Engineer: The target is a chitin-binding type-3 domain-containing protein from an unclassified Streptomyces: MAQSDWDFAKYSVKFAGVTPPTGTPTPTPTPTPTSCKPAWNSSTAYTGGTEVSYEQHNWKAKWWTQNEVPGASTWGPWQDEGAC

The starting nanobody, numbered sequentially, is: QVQLVESGGGSVQAGGSLRLSCAASGSDYIIFNEGWFRQAPGKEREGVAALDLIGGSPYYADSVKGRFTVSLDNAKNTVYLQMNSLKPEDTALYYCAAFMRRKSSSSPGSTKWYWGQGTQVTVSA

Analyst: Every structure and effect on binding described here is computed, not measured.

Engineer: What do the binder mutations Asp52Asn in CDR2 and Phe99Asn in CDR3 do?

Analyst: Asp52 hydrogen-bonds to the backbone of target Gly48 and Trp64 and rests against Trp63 and Trp64; Phe99 touches target Trp64 and Glu68. The variant is predicted to bind far worse. No reliable pose emerges, but losing both a charged hydrogen-bond acceptor and a ring plausibly loosens the hold on Trp64.

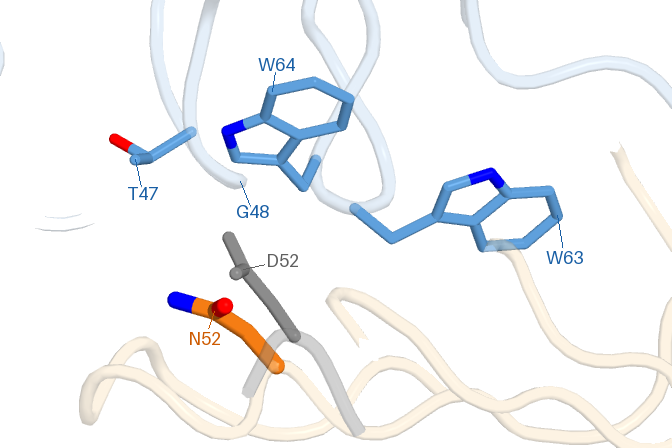
Asp52Asn is overlaid on the earlier pose, old side chain gray and new orange, with target Thr47, Gly48, Trp63 and Trp64 in blue. Only one of the repeated predictions is pictured each time, with dashes for its possible hydrogen bonds; the text counts only contacts that most of the models share.

Engineer: Back on the starting design, what about Gly55Leu in CDR2 with Arg101Gln in CDR3?

Analyst: Gly55 grazes target Thr47, and Arg101 hydrogen-bonds to target Gln66. Predicted affinity decreases sharply. The binder shifts, with Leu55 against Thr47 and Gln101 lacking a steady partner, so the added packing may not repay the lost bond.

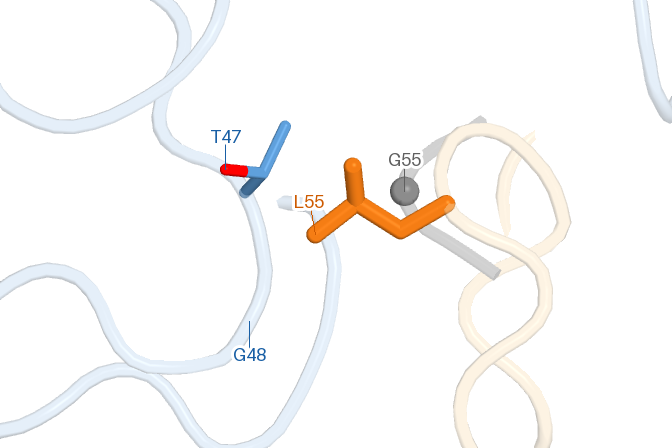
Gly55Leu appears in the new pose beside target Thr47 and Gly48.

Engineer: And Phe32Trp in CDR1 with Asp52Tyr?

Analyst: Both original residues touch target Trp64, and Asp52 supplies those backbone bonds. This pair is expected to reduce affinity greatly. The pose is uncertain, though two larger side chains could crowd the site.

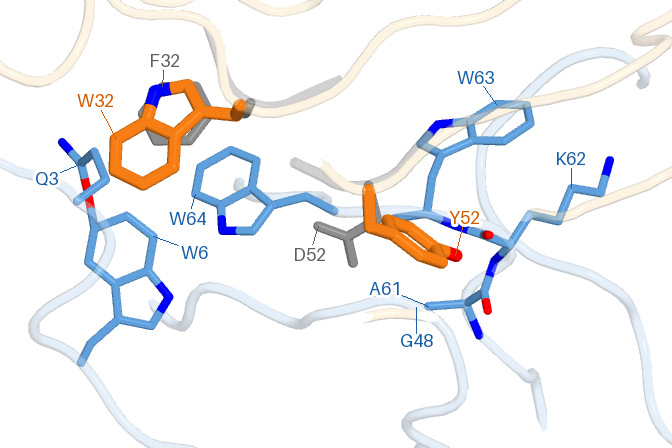
Asp52Tyr and Phe32Trp are overlaid on the earlier pose, with target residues including Gly48, Trp63 and Trp64.

Engineer: How does Asn33Tyr in CDR1 fare with Phe99His?

Analyst: Asn33 lies against target Trp63 and Trp64, bonding to the latter's backbone, while Phe99 meets Trp64 and Glu68. The result is far inferior by the score, with no dependable pose. Tyrosine may not fit where the small amide does, although neither mutation is tested alone.

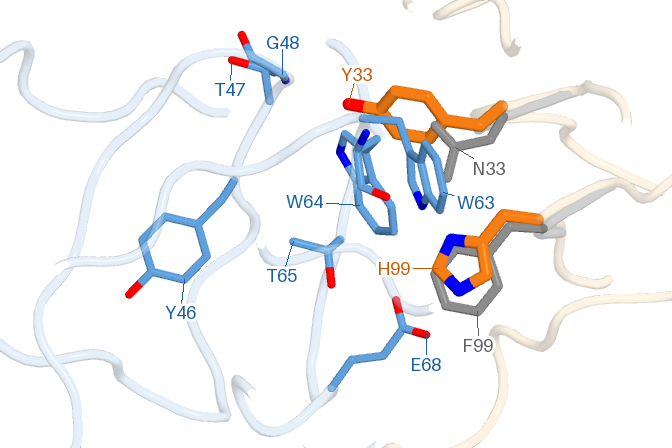
Phe99His and Asn33Tyr are placed on the earlier pose near target Trp63, Trp64 and Glu68.

Engineer: What happens with Phe32Leu alone?

Analyst: Replacing this ring against target Trp64 is predicted to impair binding. Leucine still reaches Trp64 in a shifted pose, and binder Ile31 gains target Phe8. Its shape may suit this surface less well.

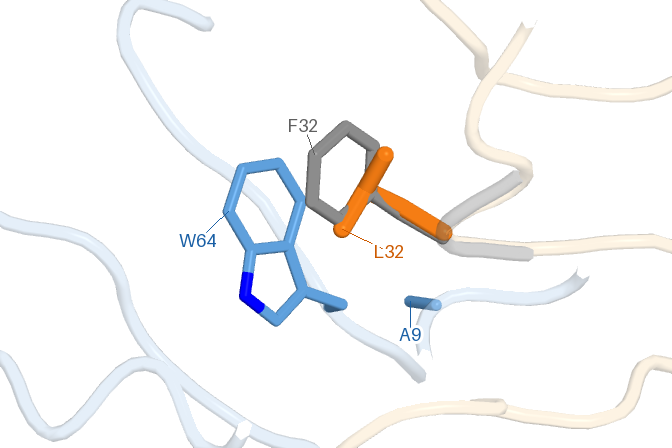
Phe32Leu is shown in the new pose with target Ala9 and Trp64.

Engineer: And Phe32Val with Phe99Tyr?

Analyst: Both phenylalanines contact target Trp64, and Phe99 also meets Glu68. Predicted affinity decreases steeply. Both replacements retain Trp64, but the pose moves, and target Glu68 loses its contact with position 99 and its hydrogen bond from binder Trp113, which may contribute.

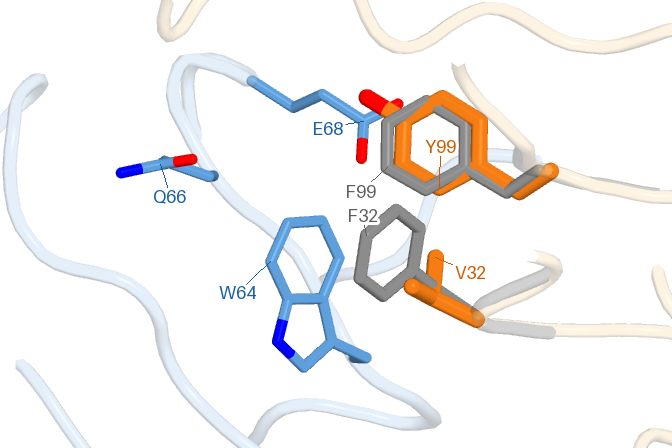
Phe99Tyr and Phe32Val appear in the new pose with target Trp64, Gln66 and Glu68.

Engineer: What does Ala50Ile in CDR2 do?

Analyst: Ala50 sits against target Trp63. The mutation is expected to enhance affinity, and this design becomes the incumbent, the one later steps build on. Isoleucine meets the same tryptophan in an adjusted pose, probably covering more of its ring than a methyl group can.

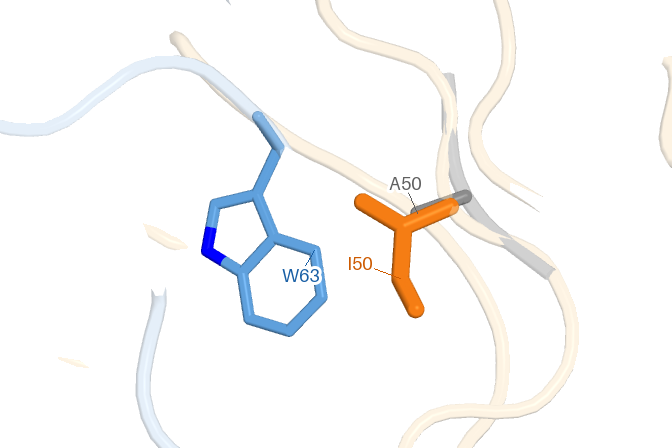
Ala50Ile is drawn in the new pose beside target Trp63.

Engineer: How about Gly55Arg with Phe99Leu?

Analyst: Gly55 skims target Thr47, and Phe99 touches target Trp64 and Glu68. This variant is predicted to bind worse. After a shift, Arg55 contacts target Thr47 and Gly48, bonding to the latter's backbone, while Leu99 keeps only Trp64. Losing the ring may outweigh the new bond.

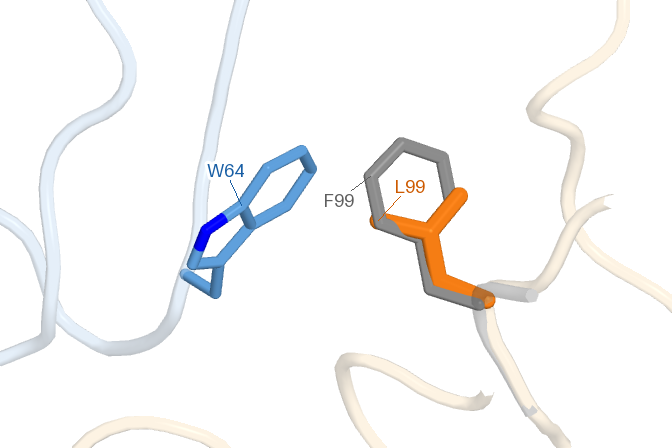
Phe99Leu appears in the new pose with target Trp64.

Engineer: And Ser104Tyr in CDR3?

Analyst: Ser104 has no stable target contact. Predicted affinity is essentially unchanged, so the incumbent stays. Although the pose moves, tyrosine finds no partner either, which probably explains the indifference.

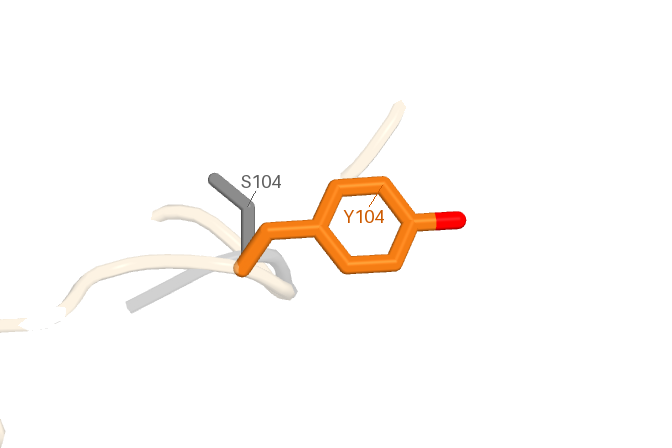
Ser104Tyr is shown in the new pose, with no target residue close enough to draw.

Engineer: What about Phe32Tyr with Gly109Ser in CDR3?

Analyst: Phe32 now touches target Tyr11 as well as Trp64, and Gly109 brushes target Asn67. The pair is about level by the score and is not kept. Tyr32 retains only Trp64 and Ser109 stays marginal, suggesting the Tyr11 contact is dispensable.

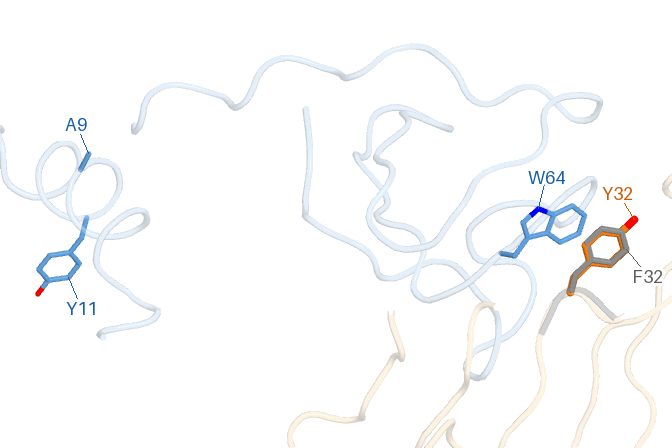
Phe32Tyr is drawn with target Ala9, Tyr11 and Trp64.

Engineer: How do Ile31Trp and Phe32Ile fare together in CDR1?

Analyst: Ile31 rests on target Trp6, and Phe32 on target Tyr11 and Trp64. The step is predicted to impair binding. Trp31 keeps Trp6 and Ile32 only Trp64; as the binder moves, its Leu72 gains Trp6 and its Phe99 loses target Glu68. The reshaped loop may seat the binder less well.

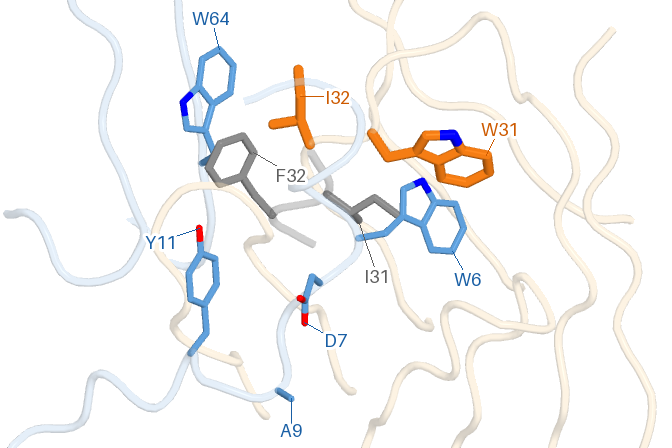
Ile31Trp and Phe32Ile appear with target residues including Trp6, Tyr11 and Trp64.

Engineer: And Ile54Phe in CDR2 with Met100Phe in CDR3?

Analyst: Ile54 contacts target Tyr11 and Trp64, and Met100 contacts target Trp6. These mutations are expected to reduce affinity substantially. In the shifted pose, Phe54 holds only Trp64 and Phe100 has no lasting contact. Rigid rings may fit poorly at one or both sites.

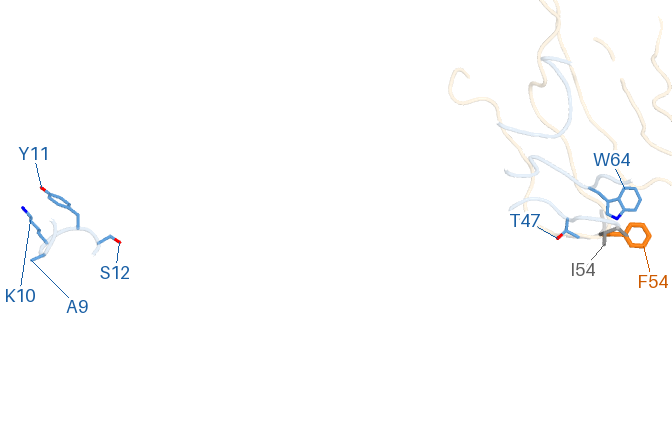
Ile54Phe is shown with target residues including Tyr11, Thr47 and Trp64.

Engineer: What does Phe32Val do by itself?

Analyst: It removes the ring touching target Tyr11 and Trp64. Predicted affinity holds about steady, and the incumbent remains. Val32 keeps Trp64, while binder Pro108 gains target Ser43 and binder Thr111 gains Trp64, perhaps compensating. A ring at 32 seems unnecessary in this background.

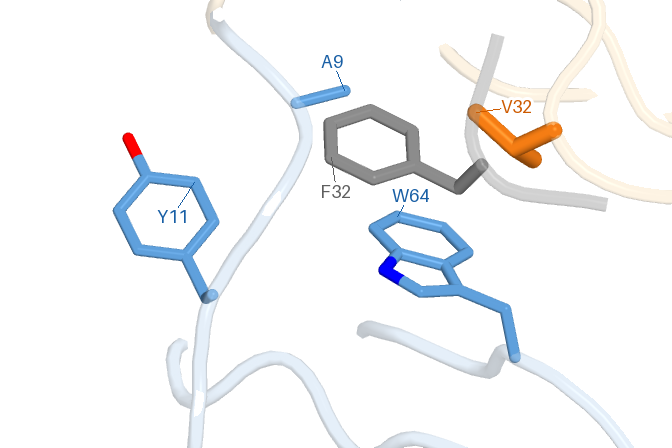
Phe32Val appears beside target Ala9, Tyr11 and Trp64.

Engineer: What about Gly26Leu in CDR1 with Pro58Ala in CDR2?

Analyst: Neither original residue consistently touches the target. The variant is predicted to bind better and becomes the incumbent. The pose shifts, but neither replacement makes steady contact, so the contacts do not explain the gain.

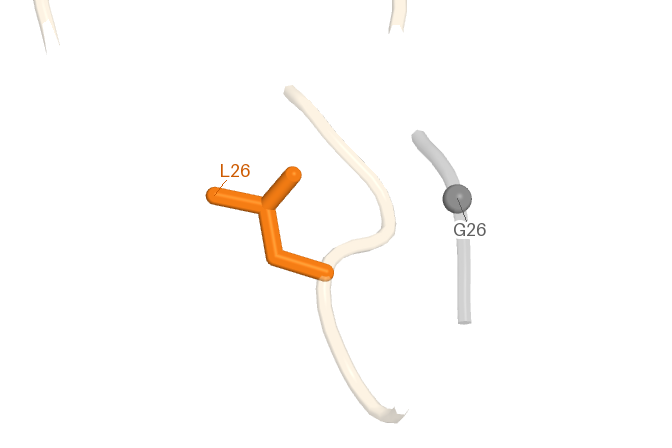
Gly26Leu is drawn in the new pose, with no target residue near enough to include.

Engineer: And Gly55Ser with Pro108Phe in CDR3?

Analyst: Gly55 lightly touches target Thr47, as Pro108 does target Gln66. This design is inferior by the score. The binder shifts, with Ser55 still grazing Thr47 and Phe108 just reaching target Asn67. Replacing glycine and proline may disturb loop shape without adding useful packing.

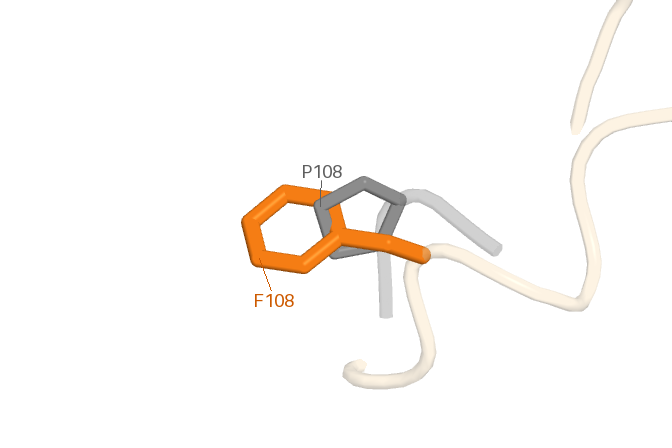
Pro108Phe appears in the new pose, with no target residue within drawing range.

Engineer: How does Phe32Trp fare with Tyr59Val in CDR2?

Analyst: Phe32 meets target Trp64, and Tyr59 lies along target Lys62 and Trp63. Predicted affinity decreases markedly. The replacements keep those partners, but the binder adopts a different pose, suggesting that the new sizes do not suit the previous fit.

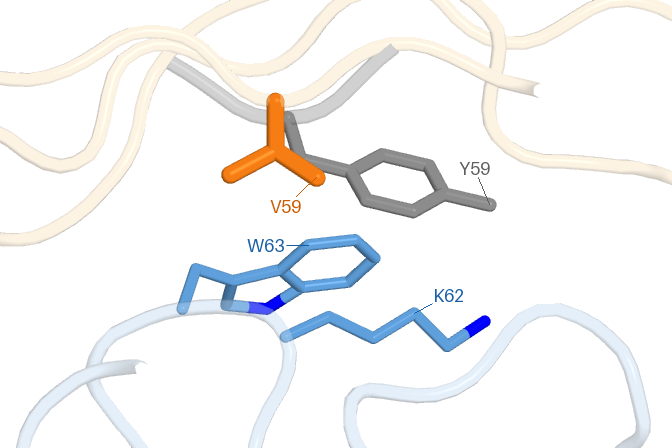
Tyr59Val is shown in the new pose with target Lys62 and Trp63.

Engineer: What about Gly109Arg?

Analyst: Gly109 only skims target Asn67. The variant is predicted to bind about equally well and is not kept. Arginine makes the same glancing contact, so its charge probably remains in solvent.

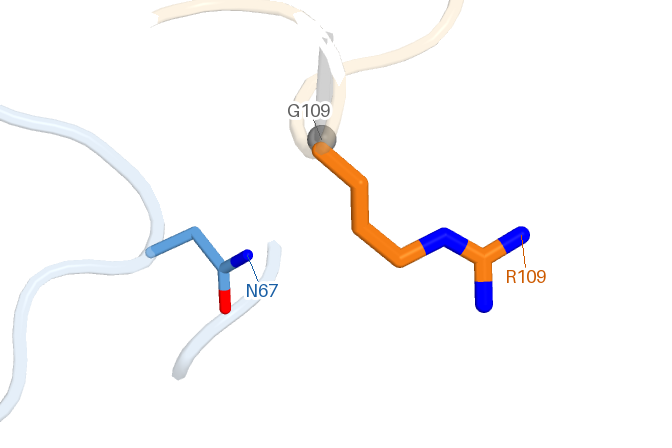
Gly109Arg is drawn beside target Asn67.

Engineer: And Glu34Gln in CDR1 with Phe99His?

Analyst: Glu34 has no steady target partner, while Phe99 touches target Trp64 and Glu68. The pair is predicted to improve binding and is kept. Gln34 stays out of contact, His99 retains only Trp64, and binder Ile54 gains target Thr47. Removing a negative charge or offering a smaller, polar ring might help, but their effects cannot be separated. Since histidine is accommodated here, Asn33Tyr may explain the earlier loss, though the backgrounds differ.

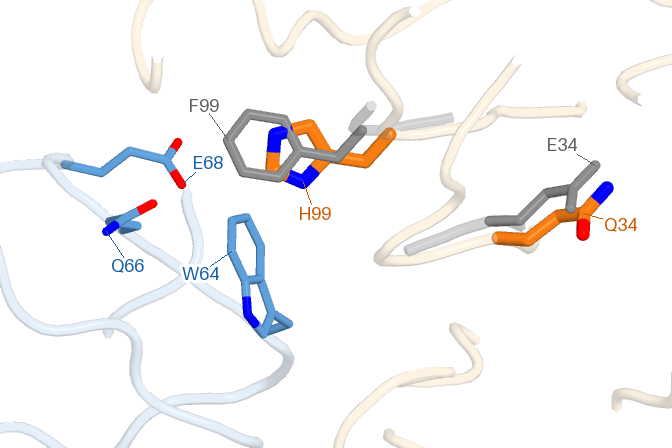
Phe99His and Glu34Gln appear with target Trp64, Gln66 and Glu68.

Engineer: Which design is best overall?

Analyst: The one carrying Gly26Leu, Glu34Gln, Ala50Ile, Pro58Ala and Phe99His, which is predicted to bind far better than the start: QVQLVESGGGSVQAGGSLRLSCAASLSDYIIFNQGWFRQAPGKEREGVAILDLIGGSAYYADSVKGRFTVSLDNAKNTVYLQMNSLKPEDTALYYCAAHMRRKSSSSPGSTKWYWGQGTQVTVSA

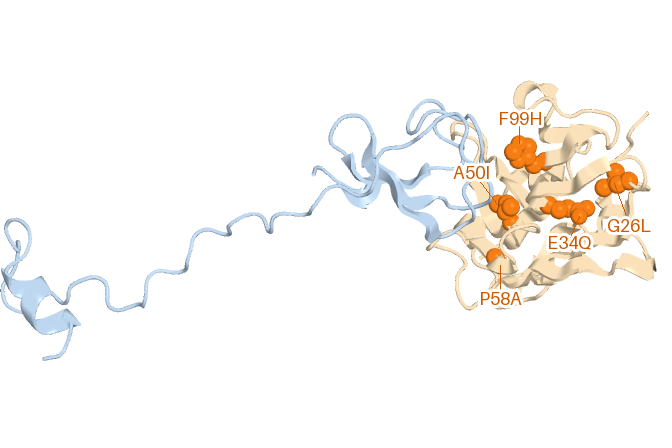
The whole final complex shows the target in pale blue and the binder in pale orange, with changed side chains as orange spheres.

Engineer: What does this target want from a binder?

Analyst: The predictions favor close packing around target Trp63, Trp64 and Trp75. Trp63 takes a larger aliphatic residue at binder position 50, alongside Tyr59. Around Trp64, they favor keeping the binder's compact Asn33 and Asp52 for backbone hydrogen bonds, Ile54 for packing, and histidine or phenylalanine at 99. Binder Phe37, Trp113 and Trp115 cover Trp75, and binder Glu44 bonds to target Thr74, though none of these four is varied.

Binder position 32 can accept tyrosine or valine, but variants with leucine, isoleucine or tryptophan there score worse. The predictions also argue against aromatic bulk at 33, 52, 54 and 100, or shrinking Tyr59, although that evidence comes from paired mutations. Enlarging the peripheral residues at 104 and 109 brings no predicted benefit.